Target, a YciI family protein from Pseudonocardia: MEFVLTIVGDDDAYRALDEETGKEMYAGHIAFMDEAKAAGVAIPYSAELAPPSTARTLGADGTVTDGPFAETKEQLGGFYVLEVGTIDEAVEWARKIPLLPSDRIEVRPAK

Starting antibody Fv: VH: QVQLQESGPGLVAPSQSLSITCTVSGFSIRKNSMNWVRQPPGKGLEWLGMIFSSGYTSYNSALKSRLSISKDNSKSQVFLKMNSLHTDDTARYYCARFTVTGRDYWGQGTTLTVSS VL: DIVLTQSPASLSASVGETVTITCRASGNIYRLLAWYQQKQGKSPQLLVYSASKLADGVPSRFSGSGSGTQYSLKINSLQPEDFGSYYCQHSRGSLYTFGGGTKLEIK

The predicted pose of the binder on its target:
Amino acid sequence: MEFVLTIVGDDDAYRALDEETGKEMYAGHIAFMDEAKAAGVAIPYSAELAPPSTARTLGADGTVTDGPFAETKEQLGGFYVLEVGTIDEAVEWARKIPLLPSDRIEVRPAK
Amino acid sequence: QVQLQESGPGLVAPSQSLSITCTVSGFSIRKNSMNWVRQPPGKGLEWLGMIFSSGYTSYNSALKSRLSISKDNSKSQVFLKMNSLHTDDTARYYCARFTVTGRDYWGQGTTLTVSS
Amino acid sequence: DIVLTQSPASLSASVGETVTITCRASGNIYRLLAWYQQKQGKSPQLLVYSASKLADGVPSRFSGSGSGTQYSLKINSLQPEDFGSYYCQHSRGSLYTFGGGTKLEIK
Repeated sequence: MEFVLTIVGDDDAYRALDEETGKEMYAGHIAFMDEAKAAGVAIPYSAELAPPSTARTLGADGTVTDGPFAETKEQLGGFYVLEVGTIDEAVEWARKIPLLPSDRIEVRPAK
Repeated sequence: QVQLQESGPGLVAPSQSLSITCTVSGFSIRKNSMNWVRQPPGKGLEWLGMIFSSGYTSYNSALKSRLSISKDNSKSQVFLKMNSLHTDDTARYYCARFTVTGRDYWGQGTTLTVSS
Repeated sequence: DIVLTQSPASLSASVGETVTITCRASGNIYRLLAWYQQKQGKSPQLLVYSASKLADGVPSRFSGSGSGTQYSLKINSLQPEDFGSYYCQHSRGSLYTFGGGTKLEIK
């Protein structure tokens, strides 16, 4: 069963990371993916997204506006698709992902 | 200029509840996360929890069952509630905004004494 | 939960000396570590964030270093105003944790 792990956080905090801290965070994401592979847990897709300012939103009336759908400070920054048996297993894997204090992960099953 | 000011009851009996208000000026709590920290007399700092700009909360796991943080964006106020108080909860309580870019803001703190 | 172990618990030094305070984390905190100074009767003041970046207005005699689980605060050429308490803080995850503190006293 596939679960989508969406990382929601403050993009300004992410962009303010110094090079060394950014490198450590990236290595932590790589280690997470390597650990999943070693355990036989597939990650079919993942992405880090460009800044929320690069988004465009298509409204129900067909209008296109610049910027993300949500008006909160915390925005979608990236995601993983994880293949495990249960939502509880997916949450336990999500705990291994390095997060900034402004980050949260939403875990949701794919249909 | 940024100001954070805590206000609370000062003295509370054991088993009662605490309510402390942080009044913020100089920045928007709609757009910034806010934190609560306490310090017992002569002891170190203990983080209690935070409220995100979105209204989601995160709590110190040891205290989670007794804590509630909320806010009123229109009044620029952040609220800390703590239930089932006992004497170990005697401390100075701070509200704070922690840095993303190199500057923190802290209130002066307000003292709570839990005593019968 | 990640525990911070700060050492030493107390330290005596003279003006002009160089001191180092250490903070060890029970797990990787990815340089998401800050250092605070607290003077008697005052609120904590940020010194260092992201392990090594100085906060606004902090003198260059303060420096932070480290990665993984081991971090240090170094104060070169102590000044009279540097005496007080020092705390490390990690910010990995949607939470914060403080170390136990180090009291720096004048000899």

The site combines a helical stretch of the target around Glu20 to Gly28, a loop at Thr72 to Glu74, and the Ile97 to Asp103 loop leading into strand residue Arg104. Numbering is sequential along each chain, and binder residues are labelled heavy or light. All structures and binding outcomes here are computed, not measured. Each variant is compared with the parent sequence, the best design up to that point.

## Variant 1

Heavy Phe52 to Tyr accompanies light Tyr30 to Val. The phenylalanine packs against target Glu74, Ser102 and Arg104, and the tyrosine against Glu24, Met25, Gly28 and Pro98. The variant is predicted to bind far more weakly. No reliable pose emerges; valine may be too small to cover the tyrosine's patch, although either substitution could be responsible.

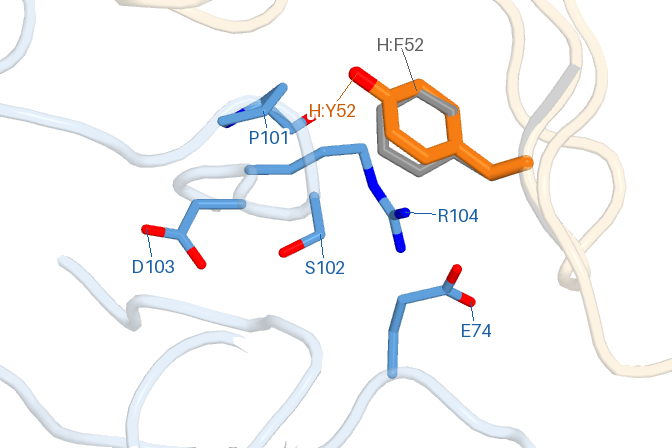
Heavy Phe52 to Tyr near target Glu74, Ser102 and Arg104, with the old side chain gray, the new one orange and the target blue. Throughout, dashed lines are the polar contacts of just the one model drawn; the text goes by what most predictions agree on, which may be fewer bonds.

## Variant 2

Light Leu32 to Phe and light Tyr96 to Met alter residues resting on target Leu100 and Pro101, respectively. The predicted binding outlook is strongly negative. The complex cannot be modelled confidently, perhaps because this nonpolar loop demands closely matched shapes.

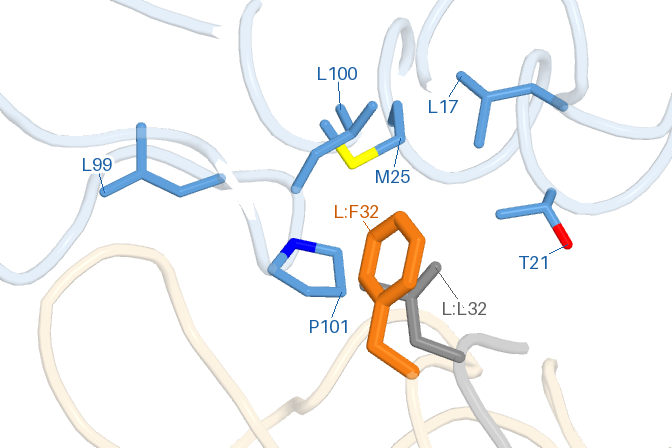
Light Leu32 to Phe near target Met25 and Leu100.

## Variant 3

Heavy Lys31 to Asp is paired with light Ser50 to Ile. The lysine grazes target Lys73, and the serine grazes Asp18 and Thr21. Together they make a better predicted binder, which becomes the parent sequence. Light Ile50 packs against Leu17 and Asp18, although light Tyr30 loses Glu24. Heavy Asp31 remains marginal. Added nonpolar burial and reduced repulsion from Lys73 are both plausible contributors.

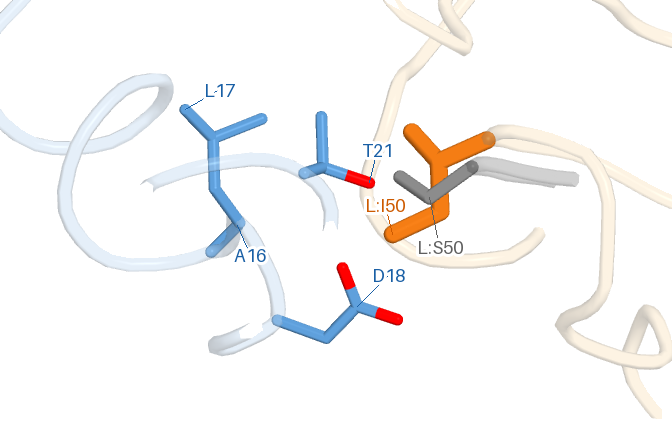
Light Ser50 to Ile near target Leu17 and Asp18.

## Variant 4

Light Tyr30 to Asp is combined with light Ser94 to Gln. The tyrosine covers target Met25, Gly28 and Pro98, while the serine only brushes Leu100, Pro101 and Asp103. Modelled binding is much weaker, with no dependable pose. A carboxylate probably suits the nonpolar patch poorly, particularly beside Glu24.

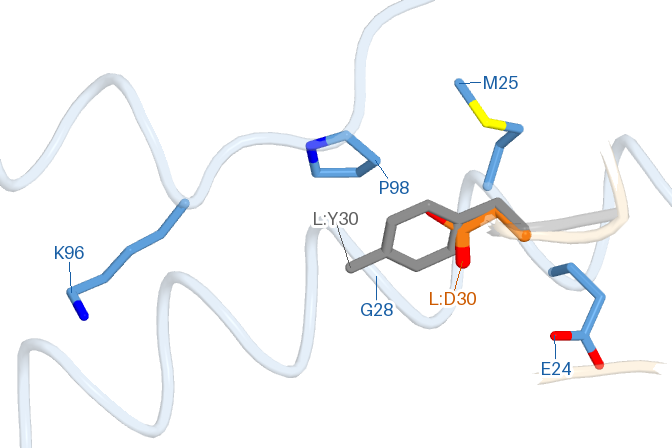
Light Tyr30 to Asp near target Glu24, Met25 and Pro98.

## Variant 5

Heavy Asp31 to Trp changes a residue skimming target Lys73, and light Leu32 to Val changes one packed against Leu100. The computed outlook is strongly unfavorable, and the binder's placement is uncertain. Valine may fall short of Leu100, or tryptophan may crowd the interface edge.

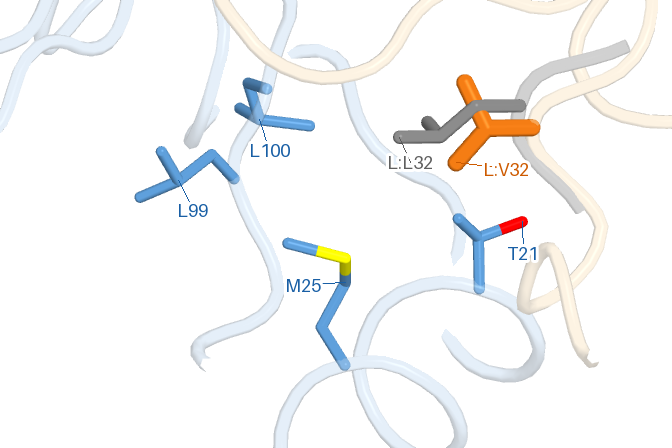
Light Leu32 to Val near target Met25 and Leu100.

## Variant 6

Heavy Ser54 to Trp joins light Ser94 to Ile. In the parent sequence, the first serine lightly contacts target Glu74 and Arg104, and the second Leu100, Pro101 and Asp103. The pair yields a far poorer predicted binder with no settled pose. Slight contact need not imply room for a bulky side chain.

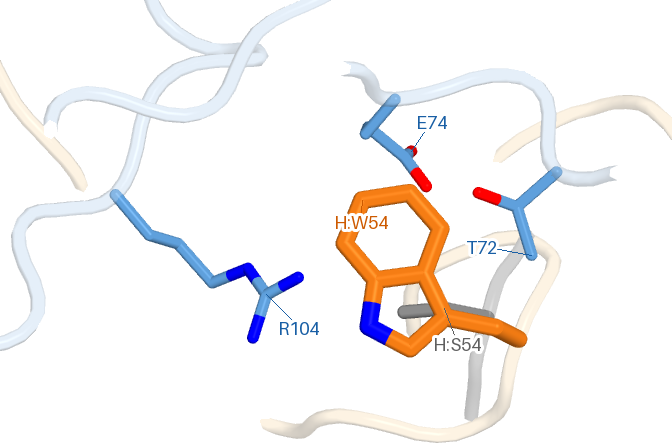
Heavy Ser54 to Trp near target Thr72, Glu74 and Arg104.

## Variant 7

The substitutions are heavy Tyr56 to Gln, light Arg31 to Gly, light Ile50 to Tyr and light Ser91 to Asn. The arginine forms salt bridges with target Asp18 and Glu20 and hydrogen-bonds to Thr21. The tyrosine packs on Arg104, the isoleucine on Leu17 and Asp18, and the serine on Pro101. Much weaker binding is predicted, without a credible pose. Removing the arginine's charge pairing is one likely cost among several.

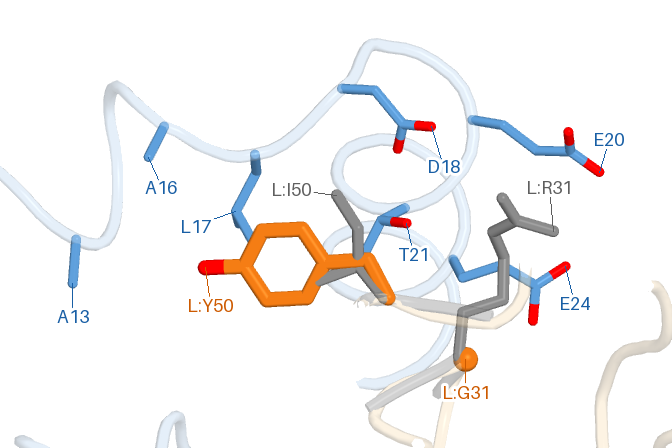
Light Ile50 to Tyr and light Arg31 to Gly near target Leu17, Asp18, Glu20 and Thr21.

## Variant 8

Heavy Ser33 to Ala accompanies light Gly93 to Asp. The serine grazes target Glu74, and the glycine shares a backbone hydrogen bond with Leu99. The predicted outlook is negative. Heavy Ala33 makes no persistent contact, while light Asp93 keeps the bond, so the contacts explain little. Charge beside a nonpolar loop may be costly.

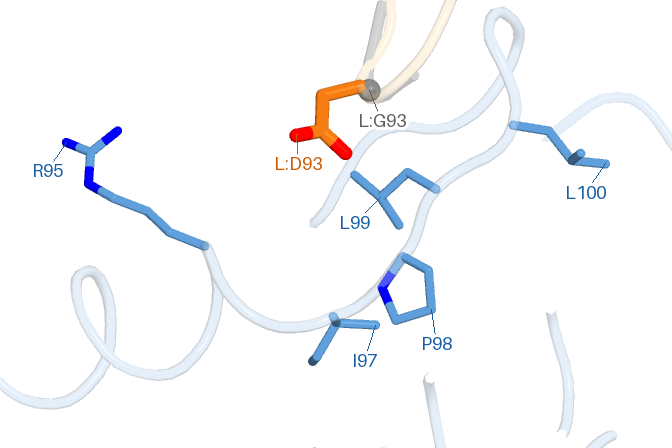
Light Gly93 to Asp near target Pro98, Leu99 and Leu100.

## Variant 9

This variant carries heavy Arg30 to Thr, heavy Phe98 to Glu, light Tyr30 to Phe and light Tyr96 to Leu. Neither heavy residue contacts the target steadily. Light Tyr30 covers Met25, Gly28 and Pro98, and light Tyr96 meets Pro101. The result is a better predicted binder, and all four substitutions enter the parent sequence.

Light Phe30 keeps the patch and adds Glu24, light Leu96 retains Pro101, and light Leu32 gains Met25. Heavy Glu98 brushes Pro101, while heavy Thr30 stays clear. Neither tyrosine hydroxyl appears necessary, but no substitution can be credited alone.

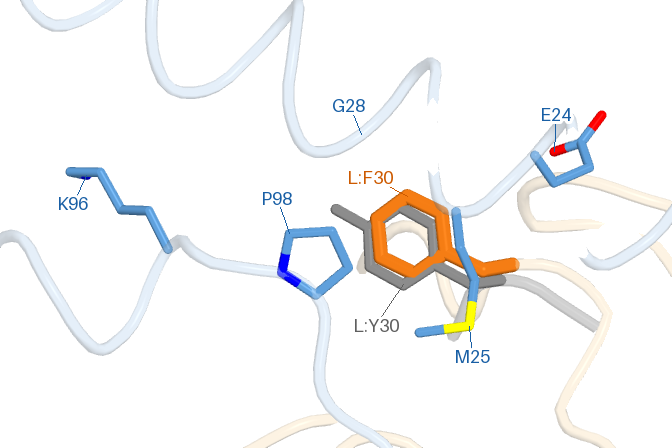
Light Tyr30 to Phe near target Glu24, Met25, Gly28 and Pro98.

## Variant 10

Heavy Tyr56 to Gln is paired with light Arg92 to Asp. The tyrosine lies against target Arg104, and the arginine hydrogen-bonds to the Lys96 backbone. The variant is expected to bind far more weakly. The pose changes, leaving heavy Gln56 without steady contact and light Asp92 skimming Lys23 and Tyr26. Aspartate cannot replace arginine as a hydrogen-bond donor, which may contribute.

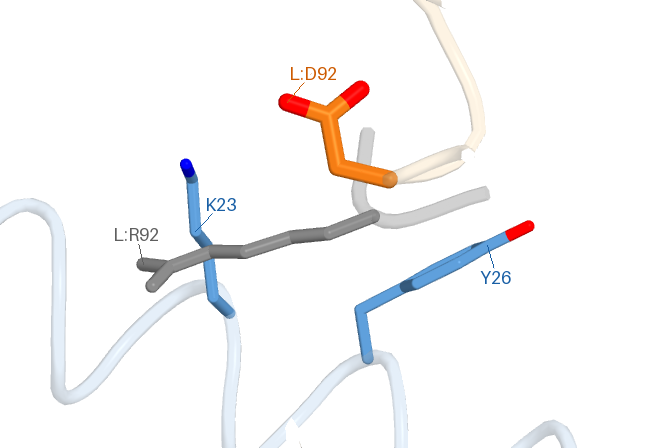
Light Arg92 to Asp near target Lys23 and Tyr26.

## Variant 11

Heavy Tyr56 to Ile and light Ser52 to Pro replace residues that pack on target Arg104 and graze Asp18, respectively. The modelled outlook is strongly negative. Heavy Ile56 still meets Arg104. Light Pro52 loses contact, light Ile50 trades Asp18 for Thr21, and light Lys53 engages Ala16 and Asp18. These shifts hardly explain the drop; lost aromatic contact with arginine or a proline-distorted loop might.

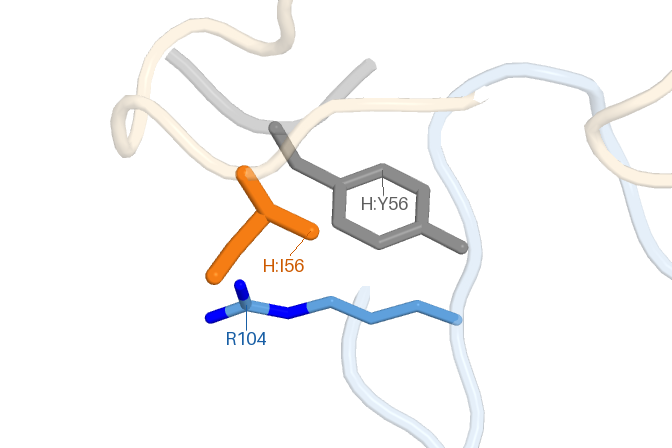
Heavy Tyr56 to Ile near target Arg104.

## Variant 12

Light Leu96 to Ile alone changes a residue packed against target Pro101. It makes a far poorer predicted binder. Isoleucine has no lasting target contact. Because tyrosine and leucine both reach the proline, branching close to the backbone probably puts the bulk in an unhelpful place.

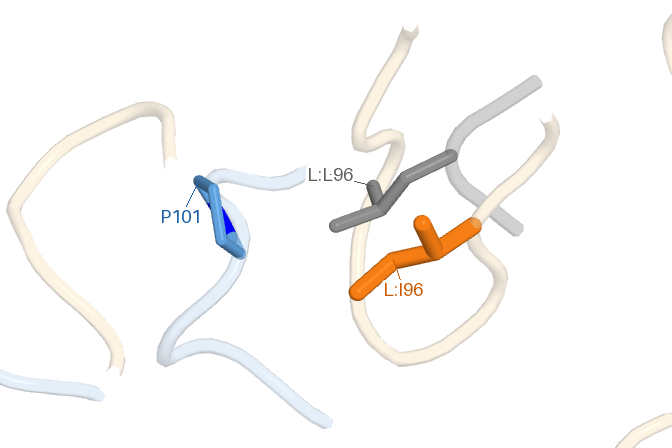
Light Leu96 to Ile near target Pro101.

## Variant 13

All substitutions are in the light chain: Phe30 to Met, Ile50 to Val, Ser91 to Asp and Gly93 to Glu. The old residues contact, respectively, the target's Met25 and Pro98 patch, Leu17 and Asp18, Pro101, and the Leu99 backbone. Computed binding is much weaker, and no pose is trustworthy. Reduced packing and new charges against a nonpolar loop could both matter.

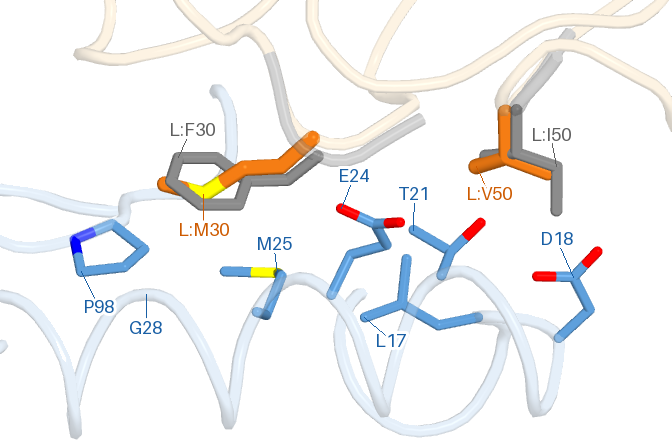
Light Phe30 to Met and light Ile50 to Val near target Leu17, Met25 and Pro98.

## Variant 14

Heavy Phe52 to Gln alone replaces a ring packed against target Pro101, Ser102 and Arg104. The predicted outlook is positive, and this becomes the parent sequence. Glutamine hydrogen-bonds to Arg104 and to the backbone of Pro101, Ser102 and Asp103, while heavy Met50 gains packing on Pro101. The amide apparently satisfies polar groups that phenylalanine could only cover.

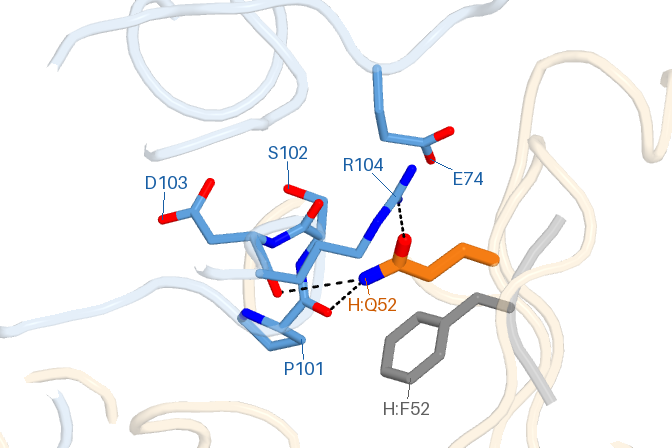
Heavy Phe52 to Gln near target Pro101, Ser102, Asp103 and Arg104.

## Variant 15

Heavy Glu98 to Pro accompanies light Gly93 to Leu. The glutamate now packs on target Pro101, and the glycine bonds to the Leu99 backbone. The outcome is a far poorer predicted binder. Heavy Pro98 loses contact, and light Leu93 packs on Leu99 without the hydrogen bond. Heavy Met50 and Gln52 also lose contacts with Pro101. New bonds from heavy Ser53 and light Arg92 apparently fail to compensate.

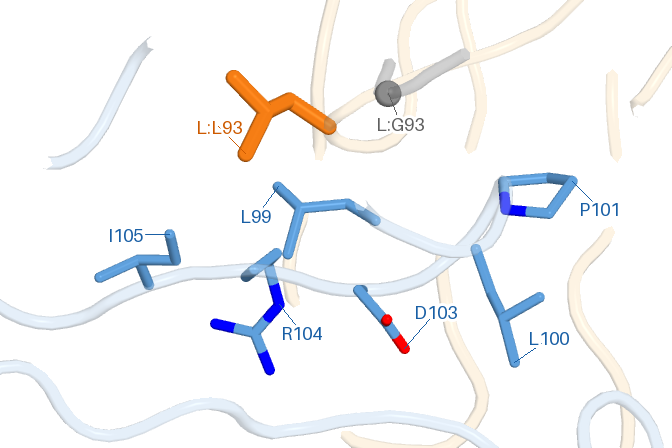
Light Gly93 to Leu near target Leu99, Leu100 and Pro101.

## Final design

The best design is variant 14, which also carries the substitutions of variants 3 and 9. It has a confidently modelled interface and is predicted to bind far better than the starting antibody.

Final sequence: VH: QVQLQESGPGLVAPSQSLSITCTVSGFSITDNSMNWVRQPPGKGLEWLGMIQSSGYTSYNSALKSRLSISKDNSKSQVFLKMNSLHTDDTARYYCARETVTGRDYWGQGTTLTVSS VL: DIVLTQSPASLSASVGETVTITCRASGNIFRLLAWYQQKQGKSPQLLVYIASKLADGVPSRFSGSGSGTQYSLKINSLQPEDFGSYYCQHSRGSLLTFGGGTKLEIK

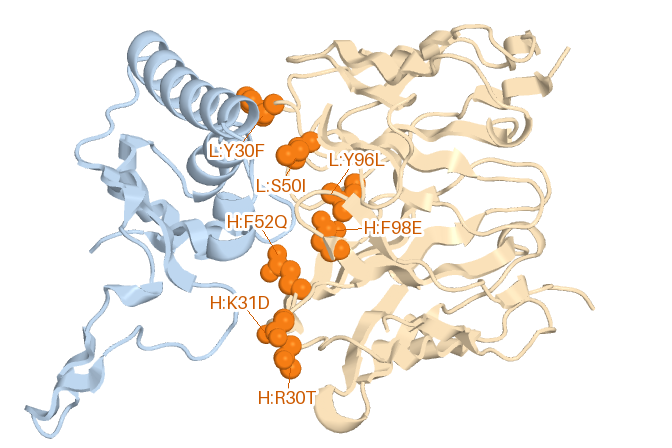
The final complex, with the target pale blue, the binder pale orange and side chains differing from the start as orange spheres.

The predictions favor closely fitted nonpolar residues on the target's hydrophobic surfaces: light Phe30 on Met25 and Pro98, light Leu32 on Met25 and Leu100, light Ile50 on Leu17, and light Leu96 on Pro101. Polar features call for matching partners: heavy Gln52 for the Pro101 to Asp103 backbone, heavy Ser53 and Ser54 for Glu74, light Arg31 for Asp18 and Glu20, and light Arg92 and Gly93 for the backbone of Lys96 and Leu99, respectively. Heavy Tyr56 supplies a ring against Arg104.

The clearest single-substitution lessons are to use glutamine at heavy 52 and avoid isoleucine at light 96. Evidence from combined substitutions more tentatively disfavors acidic residues at light 30 and 91 to 93, bulk at heavy 54 and light 93 or 94, resizing light Leu32, and removing the rings at light 30 or heavy 56.